The target is the uncharacterized protein MT3896 from Mycobacterium tuberculosis.

Target sequence: MSEKVESKGLADAARDHLAAELARLRQRRDRLEVEVKNDRGMIGDHGDAAEAIQRADELAILGDRINELDRRLRTGPTPWSGSETLPGGTEVTLRFPDGEVVTMHVISVVEETPVGREAETLTARSPLGQALAGHQPGDTVTYSTPQGPNQVQLLAVKLPS

Starting minibinder sequence: SDEEYEEVFRRLMRRIERRIDELVREYARERGLEEDEEALRRLERVRRRRLEERARKLRKPLDRTPALIPERQ

The two are predicted to dock like this:
Amino acid sequence: MSEKVESKGLADAARDHLAAELARLRQRRDRLEVEVKNDRGMIGDHGDAAEAIQRADELAILGDRINELDRRLRTGPTPWSGSETLPGGTEVTLRFPDGEVVTMHVISVVEETPVGREAETLTARSPLGQALAGHQPGDTVTYSTPQGPNQVQLLAVKLPS
Amino acid sequence: SDEEYEEVFRRLMRRIERRIDELVREYARERGLEEDEEALRRLERVRRRRLEERARKLRKPLDRTPALIPERQ
Repeated sequence: MSEKVESKGLADAARDHLAAELARLRQRRDRLEVEVKNDRGMIGDHGDAAEAIQRADELAILGDRINELDRRLRTGPTPWSGSETLPGGTEVTLRFPDGEVVTMHVISVVEETPVGREAETLTARSPLGQALAGHQPGDTVTYSTPQGPNQVQLLAVKLPS
Repeated sequence: SDEEYEEVFRRLMRRIERRIDELVREYARERGLEEDEEALRRLERVRRRRLEERARKLRKPLDRTPALIPERQ
């Protein structure tokens, strides 16, 4: 069975997006680790508690994101041909009309949301989530917004382990 | 619906609160502040401010992305 050249190119684009994001996150983590070590060199209450806690929170969030992206690059996308709903825990990589590529985490129950990735979540029953479920990588997907219909291209799906 | 959006928001914030509580406790322990009443009052203000900042960041994507709003039945 022949595979479309576009499907191979879409998988490469999704991989390149994740690799670029991982590289940016690792750079940010390396800088932040230095700042956290500097925070820990202080003893007692110096009035910098807000900044120290913020940096520790950001470092933990960043570490979780790095580990997830690294896992996705090692395992690659999951074959997907569509079904009624996206399973909770699924991640999808989308290309929007302006060329922006985004990876979103699908939830069906809130408890499945990874800590630190709450801002990049997609509910399975939203207009976008339902539209994506019926499609496979390579498809252009139309979904409803308050401003009218919009389109995204589905680049990759990673089902939960 | 607005009710489903707020339920998702509340559930996510409870998880964030647990993480922030752990960080505040660890901060106090590492610096020997666990019995310092004044320091603990300052840490409670820090905790609250951090939760407010996380809530603002979380609401921003939930407000702008229809992807998080379940379709009505």

All structures and binding outcomes described here are computational predictions, and none has been measured.

Is a candidate with valine in place of the binder's Ile20 predicted to bind less well than the template, the best design so far? In this first template, the starting design, Ile20 sits in helix 1 against the target's Asp57.

Prediction: Yes, probably less well, so the template stays. Valine only grazes Asp57, and the binder's Glu26 loses its salt bridge to target Arg40. The shorter side chain may simply lack the reach.

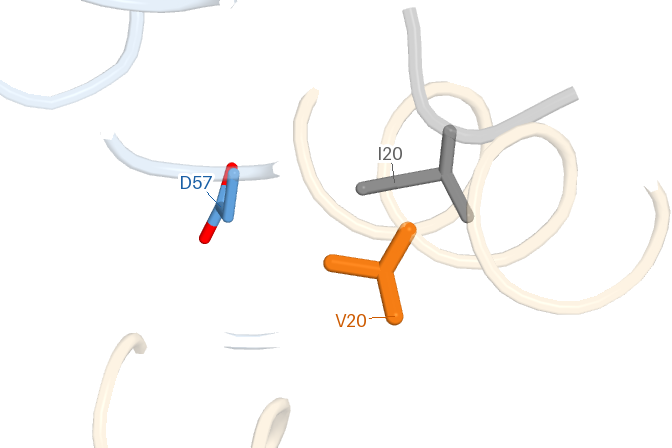
Valine in place of Ile20 near target Asp57, with the old side chain gray, the new one orange and the target blue. Throughout, dashed lines are the polar contacts of just the one model drawn; the text counts only contacts that most of the models share.

Do histidine in place of Arg49, arginine in place of Glu53, methionine in place of Pro66 and valine in place of Ile69 tend to improve or spoil predicted binding? The first two, in helix 2, have no lasting target contacts. In the binder's tail, Pro66 rests on target Thr145 and Pro146, while Ile69 brushes Thr123, Ser126 and Pro127.

Prediction: They tend to spoil it and are dropped. Met66 keeps proline's partners and Val69 settles on target Ser126, but the binder's Leu12 and Val46 each give up some nonpolar packing. Losing proline may loosen the tail, though no single mutation can be blamed.

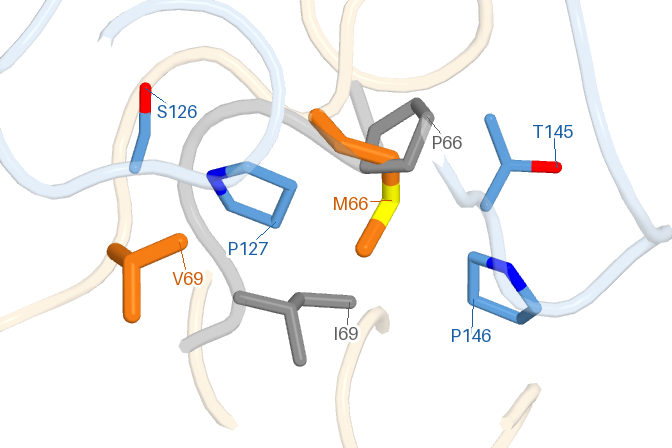
Methionine in place of Pro66 and valine in place of Ile69, with target Ser126, Pro127, Thr145 and Pro146.

With alanine in place of Pro61, which meets target Ala119 from the end of helix 2, would the binder be expected to hold on more firmly?

Prediction: No, probably less firmly, and the template stands. Alanine still touches Ala119, so the local contact does not explain the result. Farther off, helix 1 trades contacts, losing its salt bridge to target Arg40 and gaining one to Asp57.

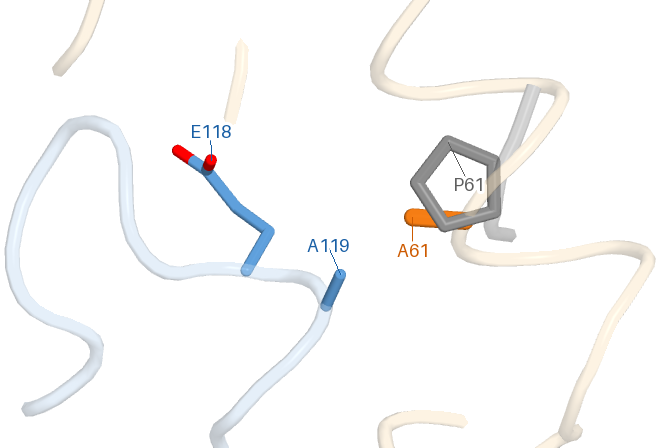
Alanine in place of Pro61, beside target Glu118 and Ala119.

What happens to computed binding with tyrosine in place of Arg50, a helix 2 residue that lies against target Gln54 and forms a salt bridge with Asp57?

Prediction: It likely stays put, as does the template. Tyrosine touches both target residues and hydrogen-bonds to Asp57, which now pairs with the binder's Arg19. A positive charge at position 50 therefore seems dispensable.

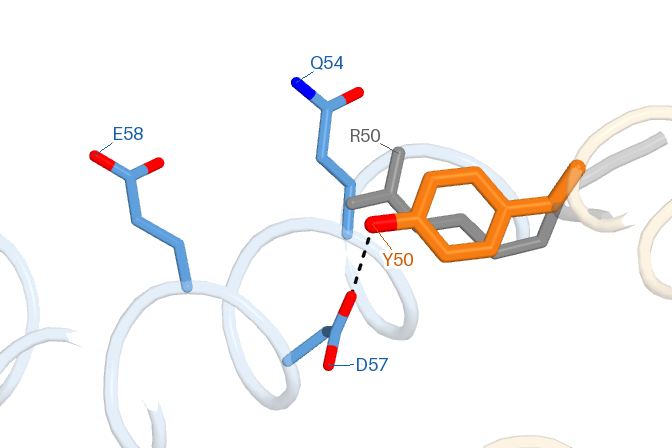
Tyrosine in place of Arg50, with target Gln54, Asp57 and Glu58.

Do methionine in place of Arg11, valine in place of Arg31 and glutamate in place of Leu33 weaken or strengthen the modelled grip? In helix 1, Arg11 touches target Val110 and Arg31 hydrogen-bonds to the backbone of target Asp39. Leu33, in the following loop, lies on target Gly44 and Asp45.

Prediction: They weaken it greatly, and the candidate is discarded. It cannot be placed reliably on the target, so its contacts are unknown. Repulsion between the new glutamate and target Asp45 is one possible cause.

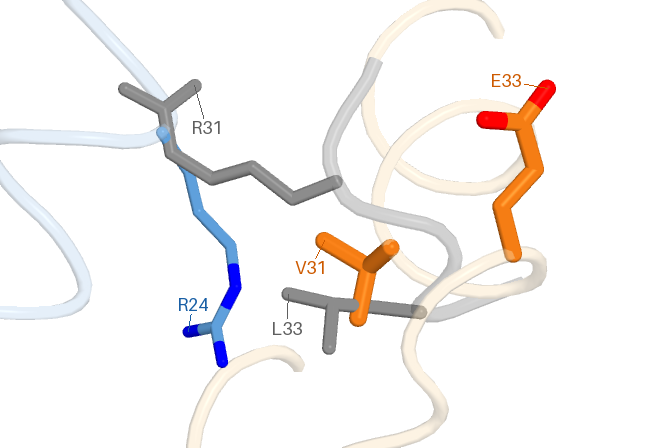
Valine in place of Arg31 and glutamate in place of Leu33, with the template superimposed and target Arg24 drawn.

Is a candidate with leucine in place of Arg15, leucine in place of Arg50 and alanine in place of Pro61 expected to bind worse than the template? Arg15, in helix 1, hydrogen-bonds to the backbone of target Thr113. Arg50 engages target Gln54 and Asp57, and Pro61 touches target Ala119.

Prediction: No, it should bind far better, and it becomes the template. Leu15 lies against target Glu111, Leu50 nestles among target Ala50, Ile53 and Gln54, and Ala61 makes no stable contact. The binder's Arg19 takes over the salt bridge to Asp57. Leucine plausibly suits the nonpolar patch at Ala50 and Ile53. Since Ala61 alone is probably unfavorable, the leucines are the likelier contributors, though neither is tested alone.

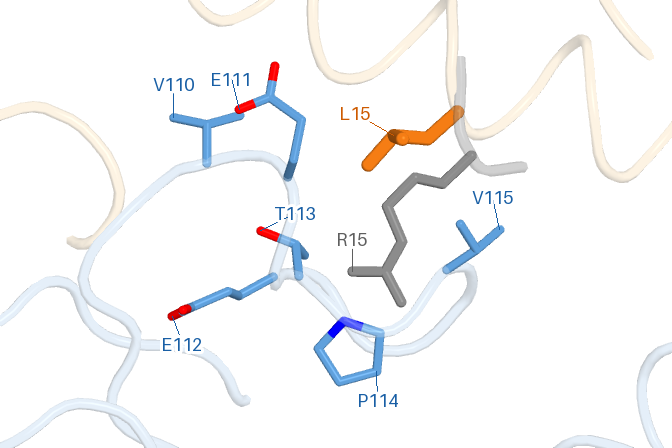
Leucine in place of Arg15, along the target stretch from Val110 to Val115.

Is a candidate with lysine in place of Leu15, glutamate in place of Arg48, arginine in place of Glu53 and valine in place of Ile69 predicted to bind less well than this template? Leu15 touches target Glu111, Arg48 in helix 2 has no regular partner, Glu53 hydrogen-bonds to target Gln54, and Ile69 skims target Thr123 and Ser126.

Prediction: No, about as well, and the template is unchanged. Lys15 hydrogen-bonds to the target backbone at Glu111 and Thr113, and Arg53 adds a salt bridge to target Glu51. These gains may be offset as the binder's Val8 and Arg11 leave target Val110.

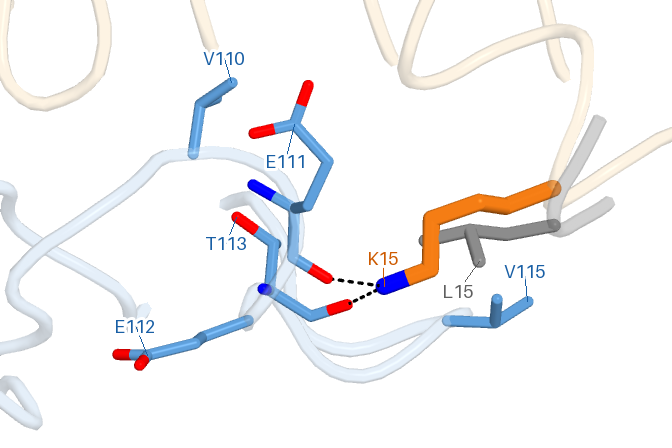
Lysine in place of Leu15, near target Val110, Glu111, Thr113 and Val115.

Is predicted binding improved or spoiled by tyrosine in place of Leu12, phenylalanine in place of Val46, threonine in place of Leu68 and serine in place of Glu71? From the helices, Leu12 covers target Val110 and Thr113, and Val46 covers target Ala49 and Ala50. In the tail, Leu68 touches target Glu118 and Thr121, and Glu71 shares a backbone hydrogen bond with target Arg125.

Prediction: It is badly spoiled, and the mutations are dropped. No dependable binding arrangement emerges. The aromatic rings may be too bulky for these sites, and threonine offers less nonpolar surface than leucine, but the effects cannot be separated.

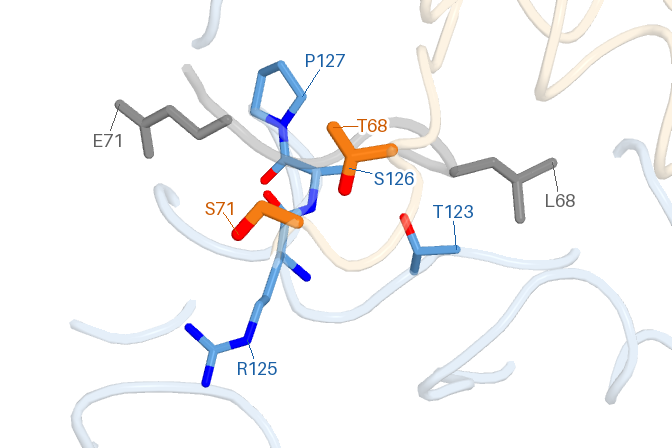
Threonine in place of Leu68 and serine in place of Glu71, with the template superimposed and target Thr123, Arg125, Ser126 and Pro127 drawn.

Would the binder be expected to hold on more firmly with glutamate in place of Arg11, valine in place of Arg54 and arginine in place of Leu68? Arg11 touches target Val110 and pairs with Glu111. Arg54, in helix 2, forms salt bridges with target Asp57 and Glu118, and Leu68 rests on target Glu118 and Thr121.

Prediction: No, far less firmly, so the template stays. The candidate's position on the target is uncertain. Removing two arginines that face acidic residues, and making one of them an acid, plausibly undoes the charge matching.

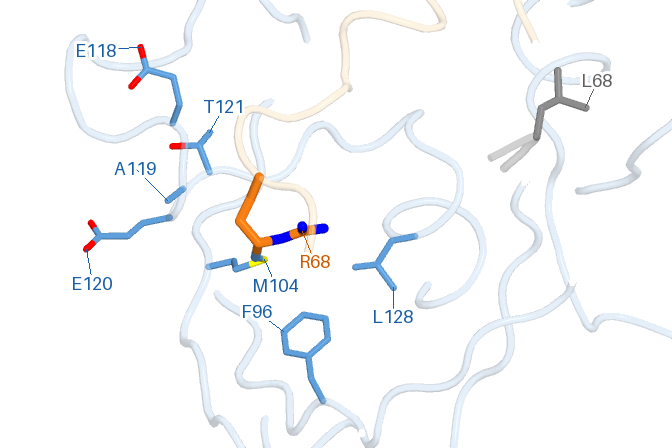
Arginine in place of Leu68, with the template superimposed and target residues including Glu118 and Thr121 drawn.

What happens to computed binding with isoleucine in place of Arg11, aspartate in place of Tyr27 and serine in place of Ala67? Arg11 engages target Val110 and Glu111, and Tyr27, in helix 1, covers target Ala49, Ala52 and Ile53. Ala67, in the tail, touches target Leu122 and hydrogen-bonds through its backbone to Thr123.

Prediction: It likely goes down, and the candidate is set aside. Ser67 adds contacts with target Met104, Thr121 and Ser126, but Ile11 cannot form a salt bridge and Asp27 no longer reaches Ala52. A carboxylate against that nonpolar patch may also be costly.

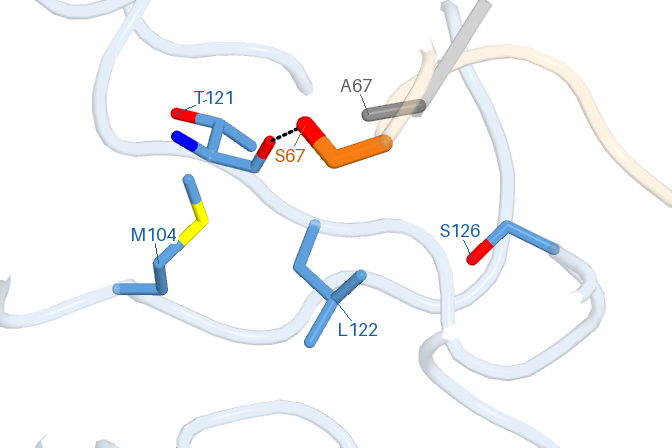
Serine in place of Ala67, among target Met104, Thr121, Leu122 and Ser126.

Is the modelled grip weakened or strengthened by lysine in place of Leu15, isoleucine in place of Val24 and histidine in place of Leu33? Leu15 touches target Glu111, Val24 in helix 1 grazes target Ile53, and Leu33 lies on target Gly44 and Asp45.

Prediction: It is weakened, and the template stands. Lys15 again bonds to the target backbone, Ile24 still only grazes Ile53, and His33 hardly reaches Asp45. As in the earlier Lys15 candidate, the binder's Val8 and Arg11 leave target Val110, so lost packing may outweigh the new polar contacts.

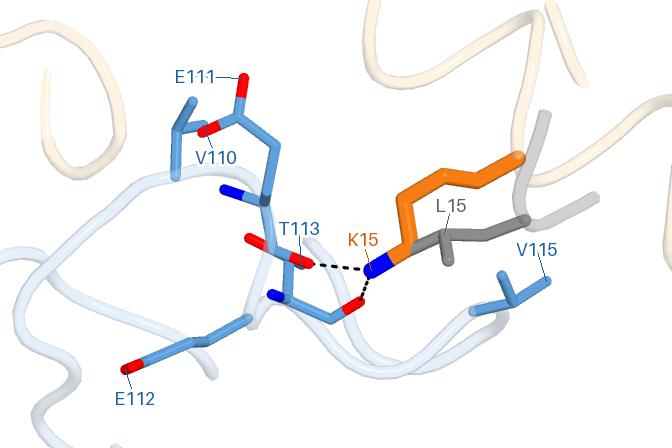
Lysine in place of Leu15, beside target Val110 to Thr113 and Val115.

Is a candidate with histidine in place of Leu33, leucine in place of Val46 and tryptophan in place of Ala67 expected to bind worse than the template? Leu33 meets target Gly44 and Asp45, Val46 meets target Ala49 and Ala50, and Ala67 meets target Leu122 and Thr123.

Prediction: No, about the same, and it is not adopted. Trp67 keeps the backbone bonds and reaches a largely nonpolar group of target residues: Phe96, Met104, Leu122, Leu128 and Tyr143. Leu46 adds target Ile53. However, His33 loses touch with the target and the binder's Glu30 parts from target Arg40, so gains and losses may cancel.

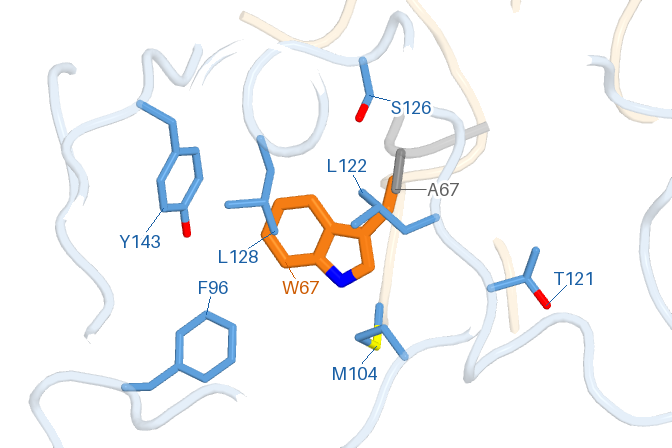
Tryptophan in place of Ala67, among target Phe96, Met104, Leu122, Leu128 and Tyr143.

Is the binder predicted to bind less well with leucine in place of Arg54, the salt-bridge partner of target Asp57 and Glu118?

Prediction: Yes, far less well, so arginine stays. The candidate has no trustworthy placement on the target. This lone mutation isolates the position and suggests that arginine anchors the binder by linking two acidic residues, which leucine cannot do.

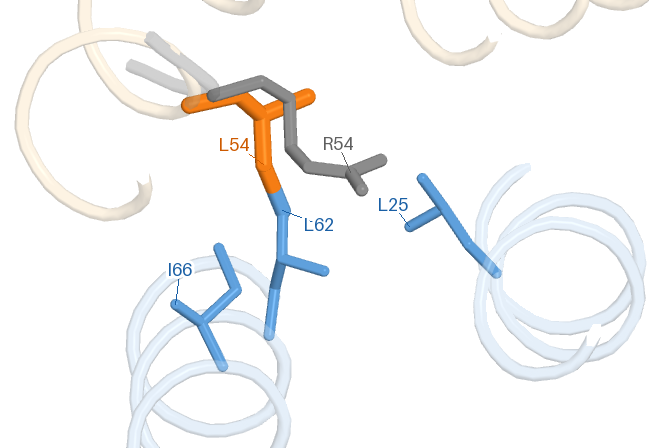
Leucine in place of Arg54, with the template superimposed and target Leu25, Leu62 and Ile66 drawn.

Do lysine in place of Arg19, isoleucine in place of Leu23, tyrosine in place of Ala39 and isoleucine in place of Leu50 tend to improve or spoil predicted binding? In helix 1, Arg19 pairs with target Asp57 and touches Val115, while Leu23 rests on target Ile53 and Asp57. In helix 2, Ala39 touches target Asp45, and Leu50 touches target Ala50, Ile53 and Gln54.

Prediction: They tend to spoil it severely and are discarded. Ile23 adds target Ala56 and Tyr39 keeps Asp45, but Lys19 loses the salt bridge and Ile50 loses Ala50. The binder's Arg54 also parts from target Glu118. Even conservative mutations may together disturb this charge network.

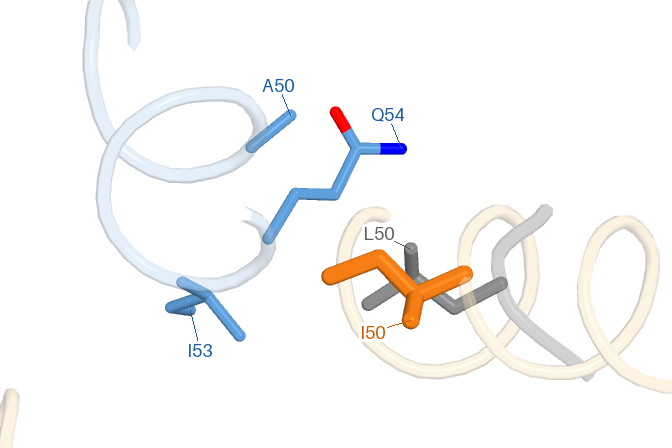
Isoleucine in place of Leu50, with target Ala50, Ile53 and Gln54.

Would the binder be expected to hold on more firmly with tyrosine in place of Arg42, glutamate in place of Arg45, histidine in place of Arg49 and arginine in place of Glu53, all in helix 2? Arg42 pairs with target Asp45 and Arg49 with target Asp48. Glu53 hydrogen-bonds to target Gln54, and Arg45 has no lasting contact.

Prediction: Yes, slightly more firmly, and this becomes the template. Tyr42 lies on target Ala49, Glu45 stays free, and His49 brushes target Ala50. Arg53 keeps the bond to Gln54 and pairs with target Glu51. These contacts may repay the lost salt bridges, but Arg53 also appears in candidates that do not improve, so the credit belongs to the set.

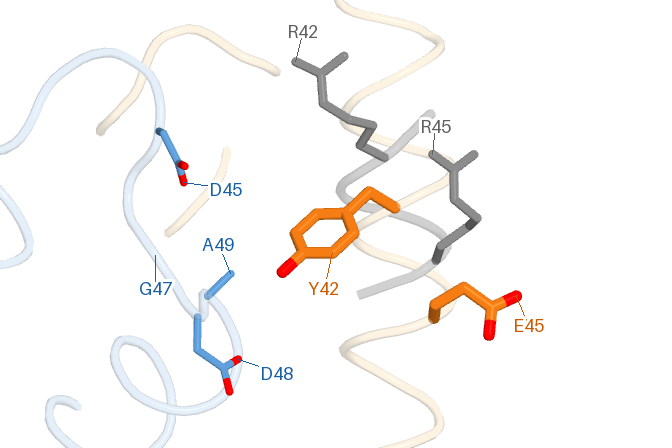
Tyrosine in place of Arg42 and glutamate in place of Arg45, near target Asp45, Gly47, Asp48 and Ala49.

What happens to computed binding with alanine in place of Glu71, the tail residue that touches target Pro127 and shares a backbone hydrogen bond with Arg125?

Prediction: It likely goes up slightly, and the mutation is kept. Alanine preserves both interactions, so the contacts do not explain the gain, though they suggest the carboxylate is unnecessary.

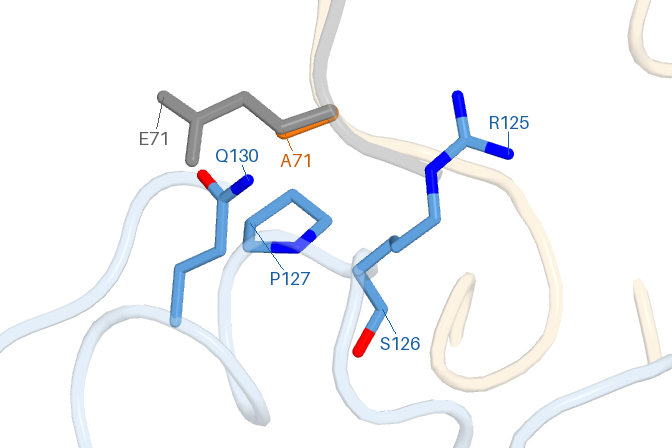
Alanine in place of Glu71, beside target Arg125, Ser126, Pro127 and Gln130.

The best design overall is this last candidate, predicted to bind far better than the start. It carries forward Leu15, Tyr42, Glu45, His49, Leu50, Arg53, Ala61 and Ala71.

Final sequence: SDEEYEEVFRRLMRLIERRIDELVREYARERGLEEDEEALRYLEEVRRHLLERRARKLRKALDRTPALIPARQ

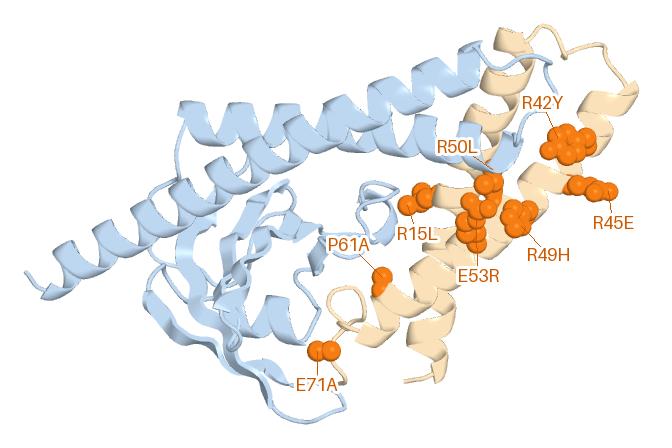
The final complex, with the target pale blue, the binder pale orange and side chains that differ from the start as orange spheres.

What does this target want from a binder?

The predictions favor positive charges facing its acidic residues, above all the binder's Arg54 between target Asp57 and Glu118. Binder arginines at 11, 19 and 53 pair with target Glu111, Asp57 and Glu51, respectively. The predictions also favor nonpolar packing: the binder's Leu23, Tyr27, Val46 and Leu50 cover the target helix around Ala49, Ala50 and Ile53, while its Val8, Leu12 and Leu15 line the target stretch from Val110 to Thr113. The tail attaches through backbone hydrogen bonds at 67 and 71, where alanine suffices, with Pro66 and Leu68 packing alongside.

The clearest thing to avoid is a nonpolar replacement for Arg54. Evidence from combined mutations also argues, less firmly, against acids at binder positions 11, 27 and 33, aromatic rings at 12 and 46, and polar residues at 68. Added contacts bring no assured gain in predicted binding when existing ones are lost elsewhere.